The target was a TetR/AcrR family transcriptional regulator from Alphaproteobacteria.

Target sequence: MSDSLSAEPDETQPLPQAQRRERTVQKLCEATMELMLEQGFSRVTTPLVAKRAGVSRGALTHYFASREELIVYAIDDHLRRVNQRLFAFAEQIPKGGEGASEIVDYLWETMSNGLFYMTMEFLPEARINERFHEALIPVVKEFHRGLDAIWSAFAEGHGLECQRTAMLLNMTMCLIRGMIAQTITRDDPAYFREMLEEWKVALPHLLHDFEKKNGAH

Starting minibinder sequence: RSPRLERLLWYIKLSPSLRIDPARAANGDDGGGFDESAFDNLEDLLAFAEKRFADDPEVQEFLRRFKES

Folding the sequences together gives this model.
């Protein structure tokens, strides 16, 4: 008795090759980032990623020659999706106000729920692993290029000066990163909420200072 | 062109799935690159995005809201 004929007549045609590749790669990227957040950078192995993704090891090695290549690709995939979501959020903000408070709250939630902790896993490795560091440089450059474009589009839509707005919102991300880092060893949600509210008061004043520097006409 | 067309182009270009696959594929000429010059008007770009990202609920929600705005 042979089960080699268990291939059922497949009335659902497989997706075109490009779409099947896209879905498989997406599954591998999602599994990589999930494992990184759950177990740490060093525990992300290609067998574990394949198992988590529901993909054979052969399929994984078809797309990625190494663990490093997979991880860098997954980080790039994740950061591009972060920027896409940020763009979508910024586009929803009503144009009648400056939108600073909404942006601050969104960035806090995004970074607290994943983005910060992901960077805590891969940045230390980038510090000491020269090959990994070099592979990440173009990924991080593209992420920051995307951020600058998002902030410029937001500034234009809200009547703000583009370069100063991008600088201040990038500074906001740095401040939030520092606050979240402190939460790891300081369990005081009310304190951090108060800090964030102080910044939400200050930021609009800084954003509107651009007219003095532009020589207002 | 129009500001709405430009904003939709920006959103779509941020999609991870539109980049050229860096895997060992020979030339990556499977249509992974996004040719924004192929879209002259908003209706055509919306139709493309709805079909191309049919399996992406976040993109579909963005497109729904975008059309309502």
């Amino acid at each position: 008795m042979s089960d080699s004929l268990s291939a059922e007549p497949d009335e659902t045609q497989p997706l075109p090759q490009a779409q099947r590749r896209e879905r498989t790669v997406q599954k591998l990227c999602e599994a990589t980032m999930e494992l990184m957040l759950e177990q740490g950078f060093s525990r992300v192995t290609t067998p574990l990623v394949a198992k988590r993704a529901g993909v054979s090891r052969g399929a994984l090695t078809h797309y990625f020659a190494s663990r490093e290549e997979l991880i860098v690709y997954a980080i790039d995939d994740h950061l591009r999706r972060v920027n896409q979501r940020l763009f979508a959020f910024a586009e929803q903000i009503p144009k009648g106000g400056e939108g600073a408070s909404e942006i601050v709250d969104y960035l806090w939630e995004t970074m607290s729920n994943g983005l910060f902790y992901m960077t805590m896993e891969f940045l230390p490795e980038a510090r000491i692993n020269e090959r990994f560091h070099e592979a990440l440089i173009p990924v991080v450059k593209e992420f920051h290029r995307g951020l600058d474009a998002i902030w410029s589009a937001f500034a234009e839509g809200h009547g703000l000066e583009c370069q100063r707005t991008a600088m201040l919102l990038n500074m906001t991300m740095c401040l939030i990163r520092g606050m979240i880092a402190q939460t790891i060893t300081r369990d005081d949600p009310a304190y951090f909420r108060e800090m964030l509210e102080e910044w939400k008061v200050a930021l609009p004043h800084l954003l509107h200072d651009f007219e003095k520097k532009n020589g207002a006409h | 062109r129009s500001p709405r067309l430009e904003r939709l182009l920006w959103y779509i270009k941020l999609s991870p799935s539109l980049r050229i696959d860096p895997a060992r594929a020979a030339n990556g000429d499977d249509g992974g690159g996004f040719d924004e010059s192929a879209f002259d008007n908003l209706e055509d770009l919306l139709a493309f995005a709805e079909k191309r990202f049919a399996d992406d609920p976040e993109v579909q929600e963005f497109l729904r809201r975008f059309k309502e705005s």

All structures and outcomes here were computed, and none has been tested experimentally.

Round 1 made the binder mutation L14Q in helix 1, where leucine had packed against target N83, Q84, F87 and I150. The variant was predicted to bind more tightly and became the baseline. Glutamine touched only target Q84, while binder W10 gained contact with target I150. A polar side chain may have suited this partly polar spot while leaving the hydrophobic patch to tryptophan.

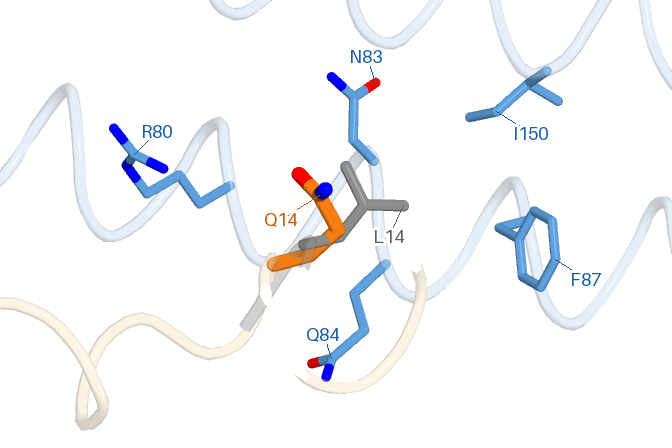
L14Q near target N83, Q84, F87 and I150, with the old side chain gray, the new one orange and target residues blue. The close-ups each come from a single predicted structure, whose polar contacts are dashed; the text follows the consensus of the predictions, so the two can differ.

Round 2 combined S17A + E58R. Loop residue S17 had grazed target E22, and E58 in helix 4 had formed salt bridges with target R81 and R85. The pair was computed to be highly unfavorable and was dropped. No reliable binding pose emerged. Placing an arginine beside two target arginines probably turned attraction into repulsion, although S17A may have contributed.

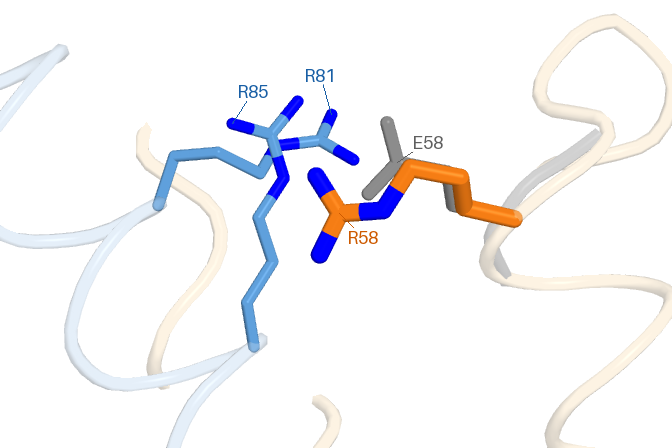
E58R near target R81 and R85, with the variant overlaid on the baseline pose.

Round 3 tested R19E + R52A + E58D. Loop residue R19 had lain against target Y73 and R80 and paired with target D76 and D77. R52 in helix 3 had paired with target E22, and E58 with target R81 and R85. The variant ranked far below the baseline, and its placement was uncertain. A glutamate facing two aspartates was a plausible cause, but removing the R52 charge or shortening E58 could also have mattered.

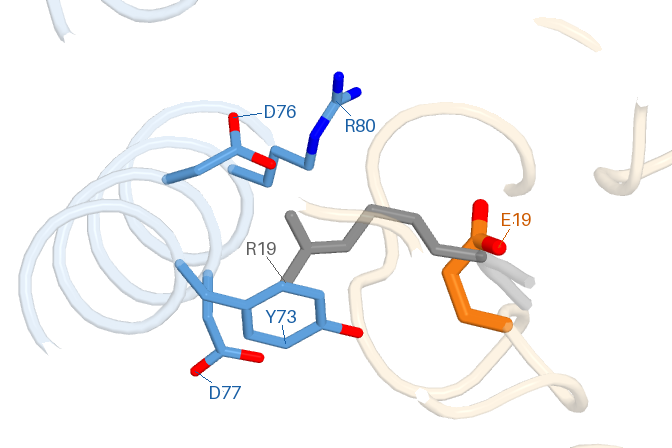
R19E with target Y73, D76, D77 and R80.

In round 4, R7Y + R19E replaced two arginines. R7 in helix 1 had touched target F87 and formed a salt bridge with target E91, while R19 had paired with target D76 and D77. The combination was predicted to be severely damaging and was discarded. The complex had no dependable pose, perhaps because both acidic sites lost a positive partner and one faced a negative charge instead.

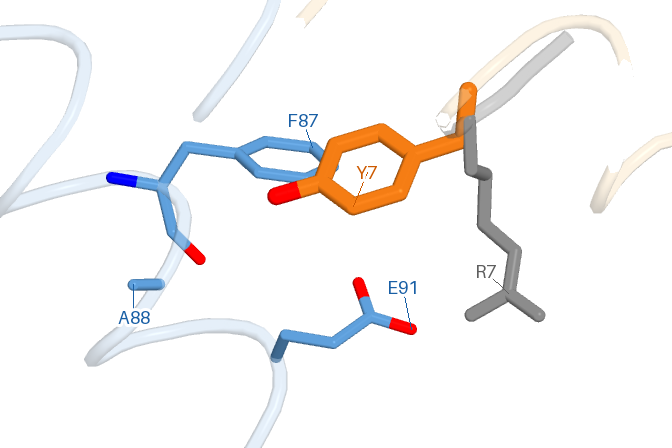
R7Y near target F87, A88 and E91, with the variant overlaid on the baseline pose.

Round 5 introduced A26R + A54K + V59I. Neither A26 in helix 2 nor loop residue A54 had steady target contacts, and V59 in helix 4 had only brushed target Q84. This set was predicted to be advantageous, and all three mutations entered the baseline. R26 hydrogen-bonded to the backbone of target H62 and Y63, touched target A65 and paired with target E69. I59 packed against target Q84, whereas K54 found no steady partner. Arginine's reach and multiple hydrogen-bond donors offered the likeliest explanation, though it was not tested alone.

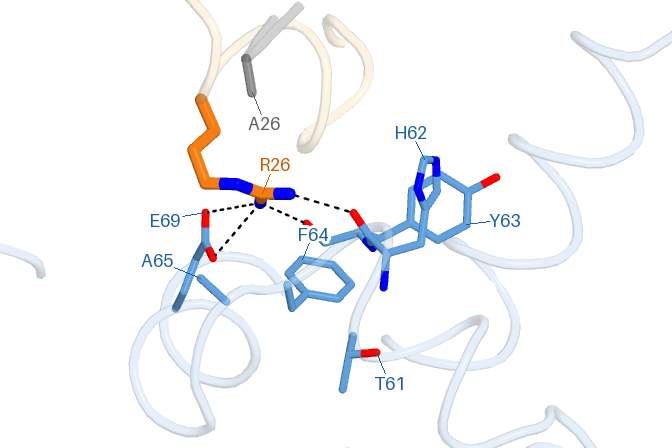
A26R with target H62, Y63, A65 and E69.

Round 6 tried P22L + R52F. P22 in helix 2 had rested against target V25, Y63, F64 and Y73, and R52 had paired with target E22. The variant was expected to be a much weaker binder and was set aside. It could not be placed with confidence. Leucine may have fitted the aromatic patch less well than the compact proline ring, and phenylalanine could not replace a salt bridge.

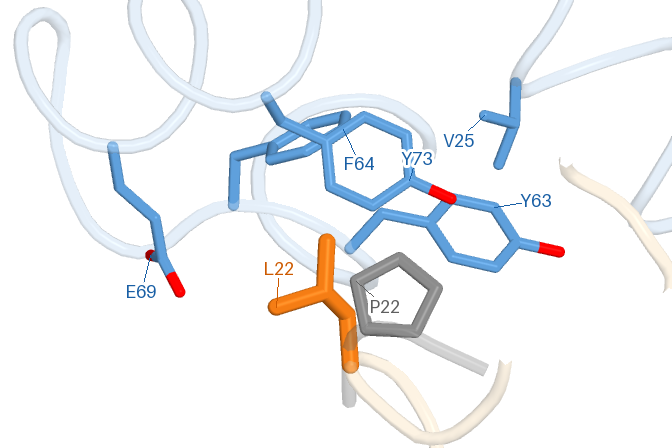
P22L with target V25, Y63, F64 and Y73.

Round 7 brought together P16Y + R26H. Loop residue P16 had touched target D77, and R26 had engaged target H62, Y63, A65 and E69. Binding was predicted to be far weaker, so the baseline stood. The binder shifted, with Y16 only grazing target R80 and H26 holding no steady contact. Histidine probably lacked arginine's reach and charge, while losing proline may have reshaped the loop.

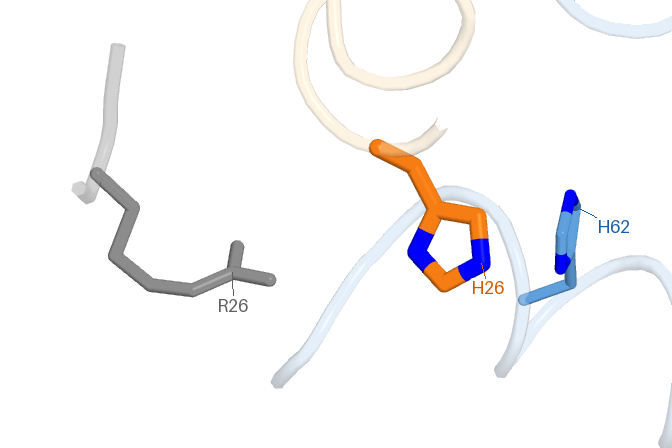
R26H near target H62, with the baseline binder overlaid on the variant's pose.

Round 8 changed the loop with S17R + R19K. S17 had hydrogen-bonded to target E22. R19 had hydrogen-bonded to the backbone of target Y73, paired with target D76 and D77, and sat close to the like-charged target R80. The variant ranked higher and took over as the baseline. R17 formed a salt bridge with target E22 and touched target Q26. K19 kept its contacts with target Y73, D76 and R80 but lost the hydrogen bond and the D77 pairing. Binder P16 gained contact with target R80 and R81, while binder D56 and E58 lost their salt bridges to target R81. The new charge pair at position 17 may have outweighed the losses, but the two mutations were not separated.

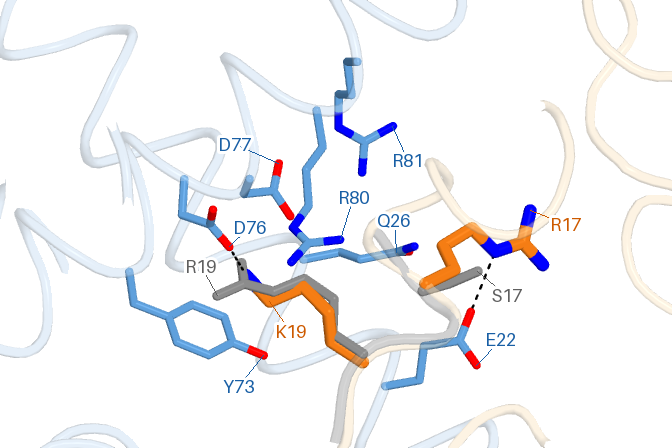
S17R + R19K with target E22, Q26, Y73, D76, D77 and R80.

Round 9 tested Y11M + R65Q. Y11 in helix 1 had packed against target Q84 and F87, with a backbone hydrogen bond to Q84, and R65 in helix 4 had touched target Q92. The changes were computed to be strongly unfavorable and were not kept. No trustworthy pose was found. Flexible methionine may have been a poor substitute for an aromatic ring beside target F87, though R65Q could have shared the blame.

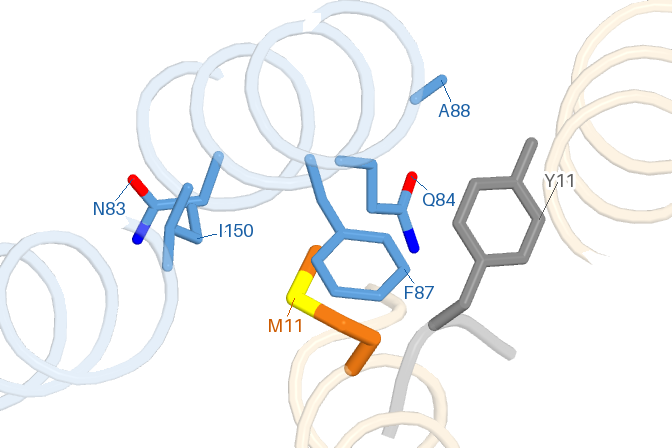
Y11M with target Q84, F87 and A88.

Round 10 made the single mutation K19Q, at a lysine that had paired with target D76 and touched target Y73 and R80. It was predicted to be tolerated, ranking about level with the baseline, which retained K19. Of those contacts, glutamine kept only target R80, while binder D56 and E58 regained salt bridges with target R81. A positive charge therefore seemed dispensable here, perhaps because those bridges and reduced repulsion from target R80 offset the loss.

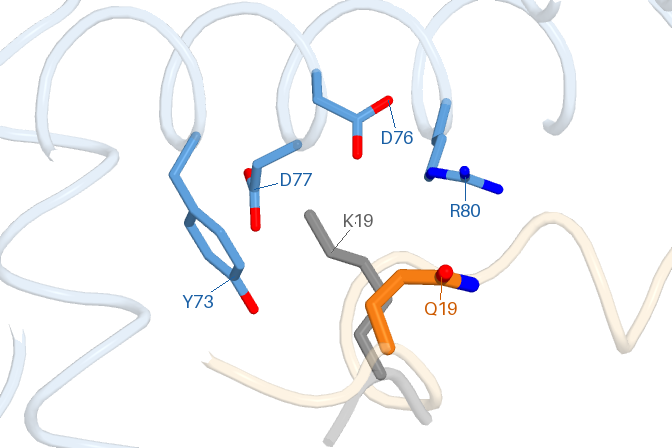
K19Q with target Y73, D76, D77 and R80.

Round 11 examined P22D, where proline had nestled against target Y63, F64 and Y73. This mutation alone was predicted to be very damaging and was rejected. The pose moved, D22 had no steady contact, and binder D21 and A23 lost neighboring contacts. The aromatic patch probably disfavored a charged group that needed to stay hydrated, and proline's rigidity may also have been missed.

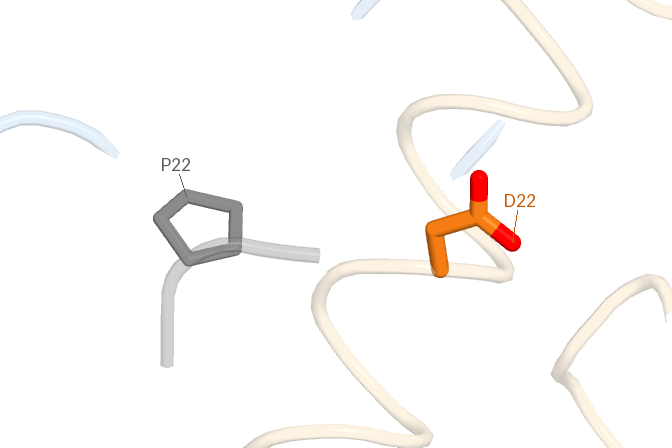
P22D, with the baseline binder overlaid on the variant's pose.

Round 12 combined R7F + S15E + R17P. R7 had paired with target E91, loop residue S15 had skimmed target Q84, and R17 had engaged target E22 and Q26. The variant ranked much lower and went no further. Its binding position was unresolved. Two salt bridges were no longer possible, and proline may have strained the loop, so no single cause stood out.

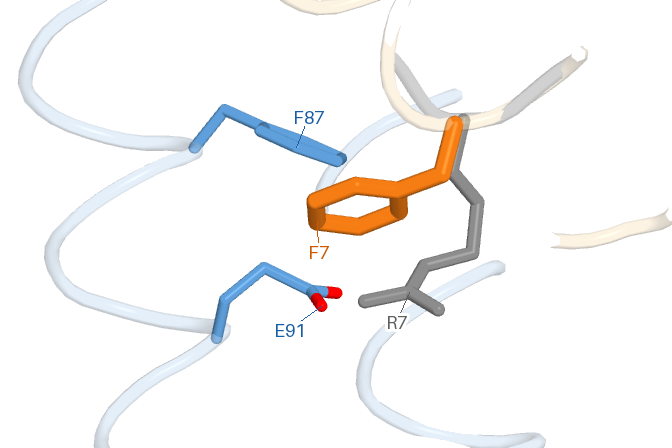
R7F near target F87 and E91, with the variant overlaid on the baseline pose.

Round 13 tried R7M + P16A + R24P. R7 had paired with target E91, P16 had packed against target D77, R80 and R81, and R24 in helix 2 had sat near the like-charged target R21. The design was predicted to bind far more weakly and was dropped. It had no reliable pose. Any relief of repulsion was probably outweighed by the lost salt bridge, a looser loop or a proline disturbing helix 2.

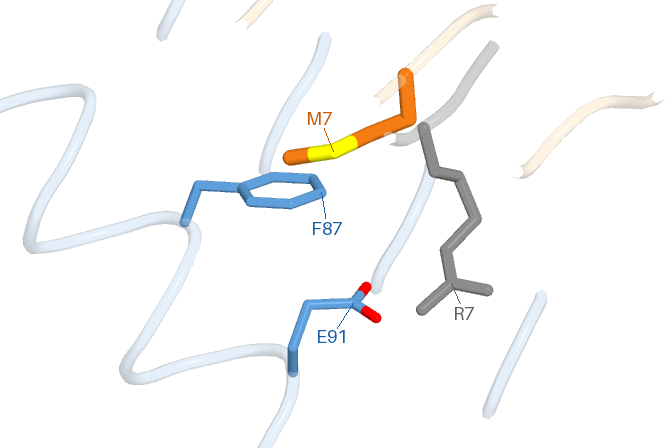
R7M near target F87 and E91, with the variant overlaid on the baseline pose.

Round 14 introduced R7Y + K19R + R26Q. The old residues had paired with target E91, D76 and E69, respectively, and R26 had also bonded to the target backbone. A much weaker binder was expected from this set, leaving the baseline unchanged. The placement was again uncertain. Since earlier baselines had accommodated R19, the charges lost at positions 7 and 26 were the likelier causes.

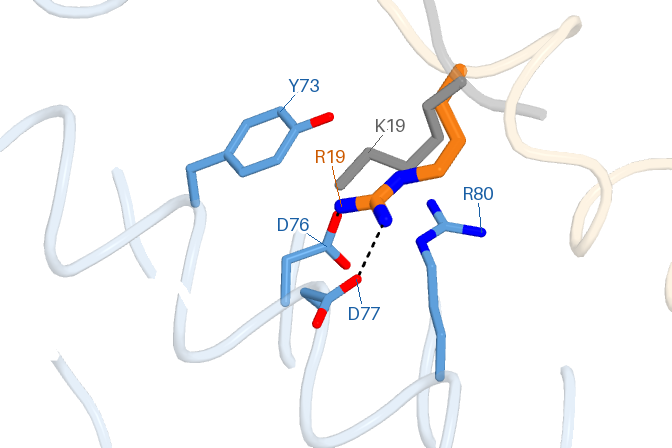
K19R with target Y73, D76, D77 and R80.

Round 15 tested R17E + D21A in the loop. R17 had paired with target E22, while D21 had paired with target R21 and touched target Y63. The variant ranked far lower and was not adopted. E17 still touched target E22 and found a salt bridge with target R81, but A21 only brushed the surface, and binder P22 and A23 each lost a contact. The new bridge apparently could not make up for two lost ones and a pair of adjacent acids.

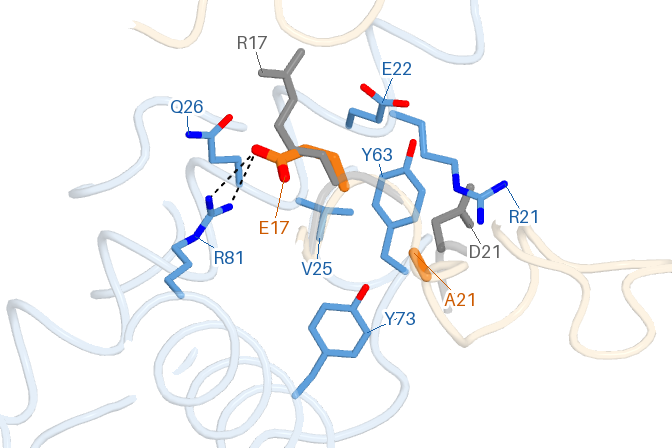
R17E + D21A with target R21, E22, Y63 and R81.

Round 16 made A23D + R52K. A23 in helix 2 had packed against target H62 and Y63, and R52 had paired with target E22. The pair was computed to be highly unfavorable and was discarded. K52 preserved the salt bridge, but D23 had no steady contact, and binder D21 lost its hold on target R21 and Y63. This pointed tentatively to aspartate being too large and polar for the alanine's place.

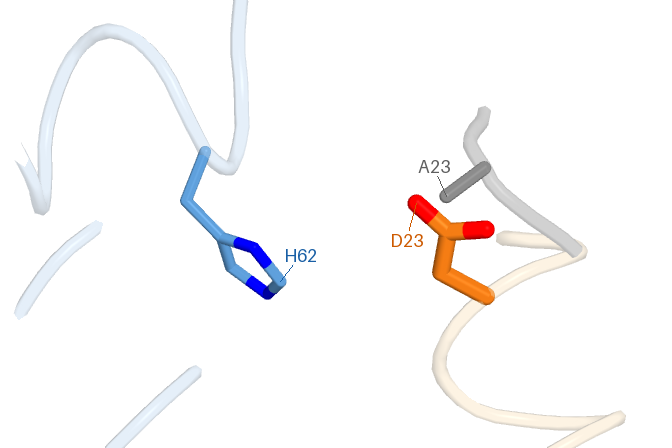
A23D near target H62, with the baseline binder overlaid on the variant's pose.

The best design was the round 8 baseline, carrying L14Q + S17R + R19K + A26R + A54K + V59I. It ranked far above the starting design and had a confidently predicted interface.

Final sequence: RSPRLERLLWYIKQSPRLKIDPARARNGDDGGGFDESAFDNLEDLLAFAEKRFKDDPEIQEFLRRFKES

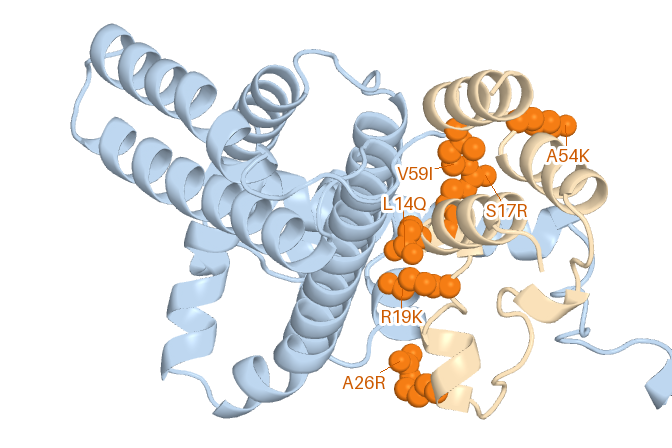
The final complex, with the target pale blue, the binder pale orange and side chains that differ from the start as orange spheres.

Overall, the predictions favored a binder covering two aromatic patches on the target. Around target F87, binder W10, Y11 and F62 supplied large rings, and glutamine was preferred to leucine at nearby position 14. At target H62, Y63, F64 and Y73, compact nonpolar binder P22 and A23 fitted best, with P16 packing against target D77, R80 and R81 between the patches.

Around these contacts, the predictions favored complementary charges: binder arginines at 7 for target E91, at 17 and 52 for target E22, and at 26 for target E69 and the nearby backbone, along with binder D21 for target R21 and E58 for target R85. Binder position 19 accepted arginine, lysine or glutamine. The clearest thing to avoid was aspartate at binder position 22. Acids at 17, 19 or 23, arginine at 58, and replacement of R7, Y11, P16 or R26 also accompanied large predicted losses, but only in combination with other mutations, so their individual costs remained uncertain.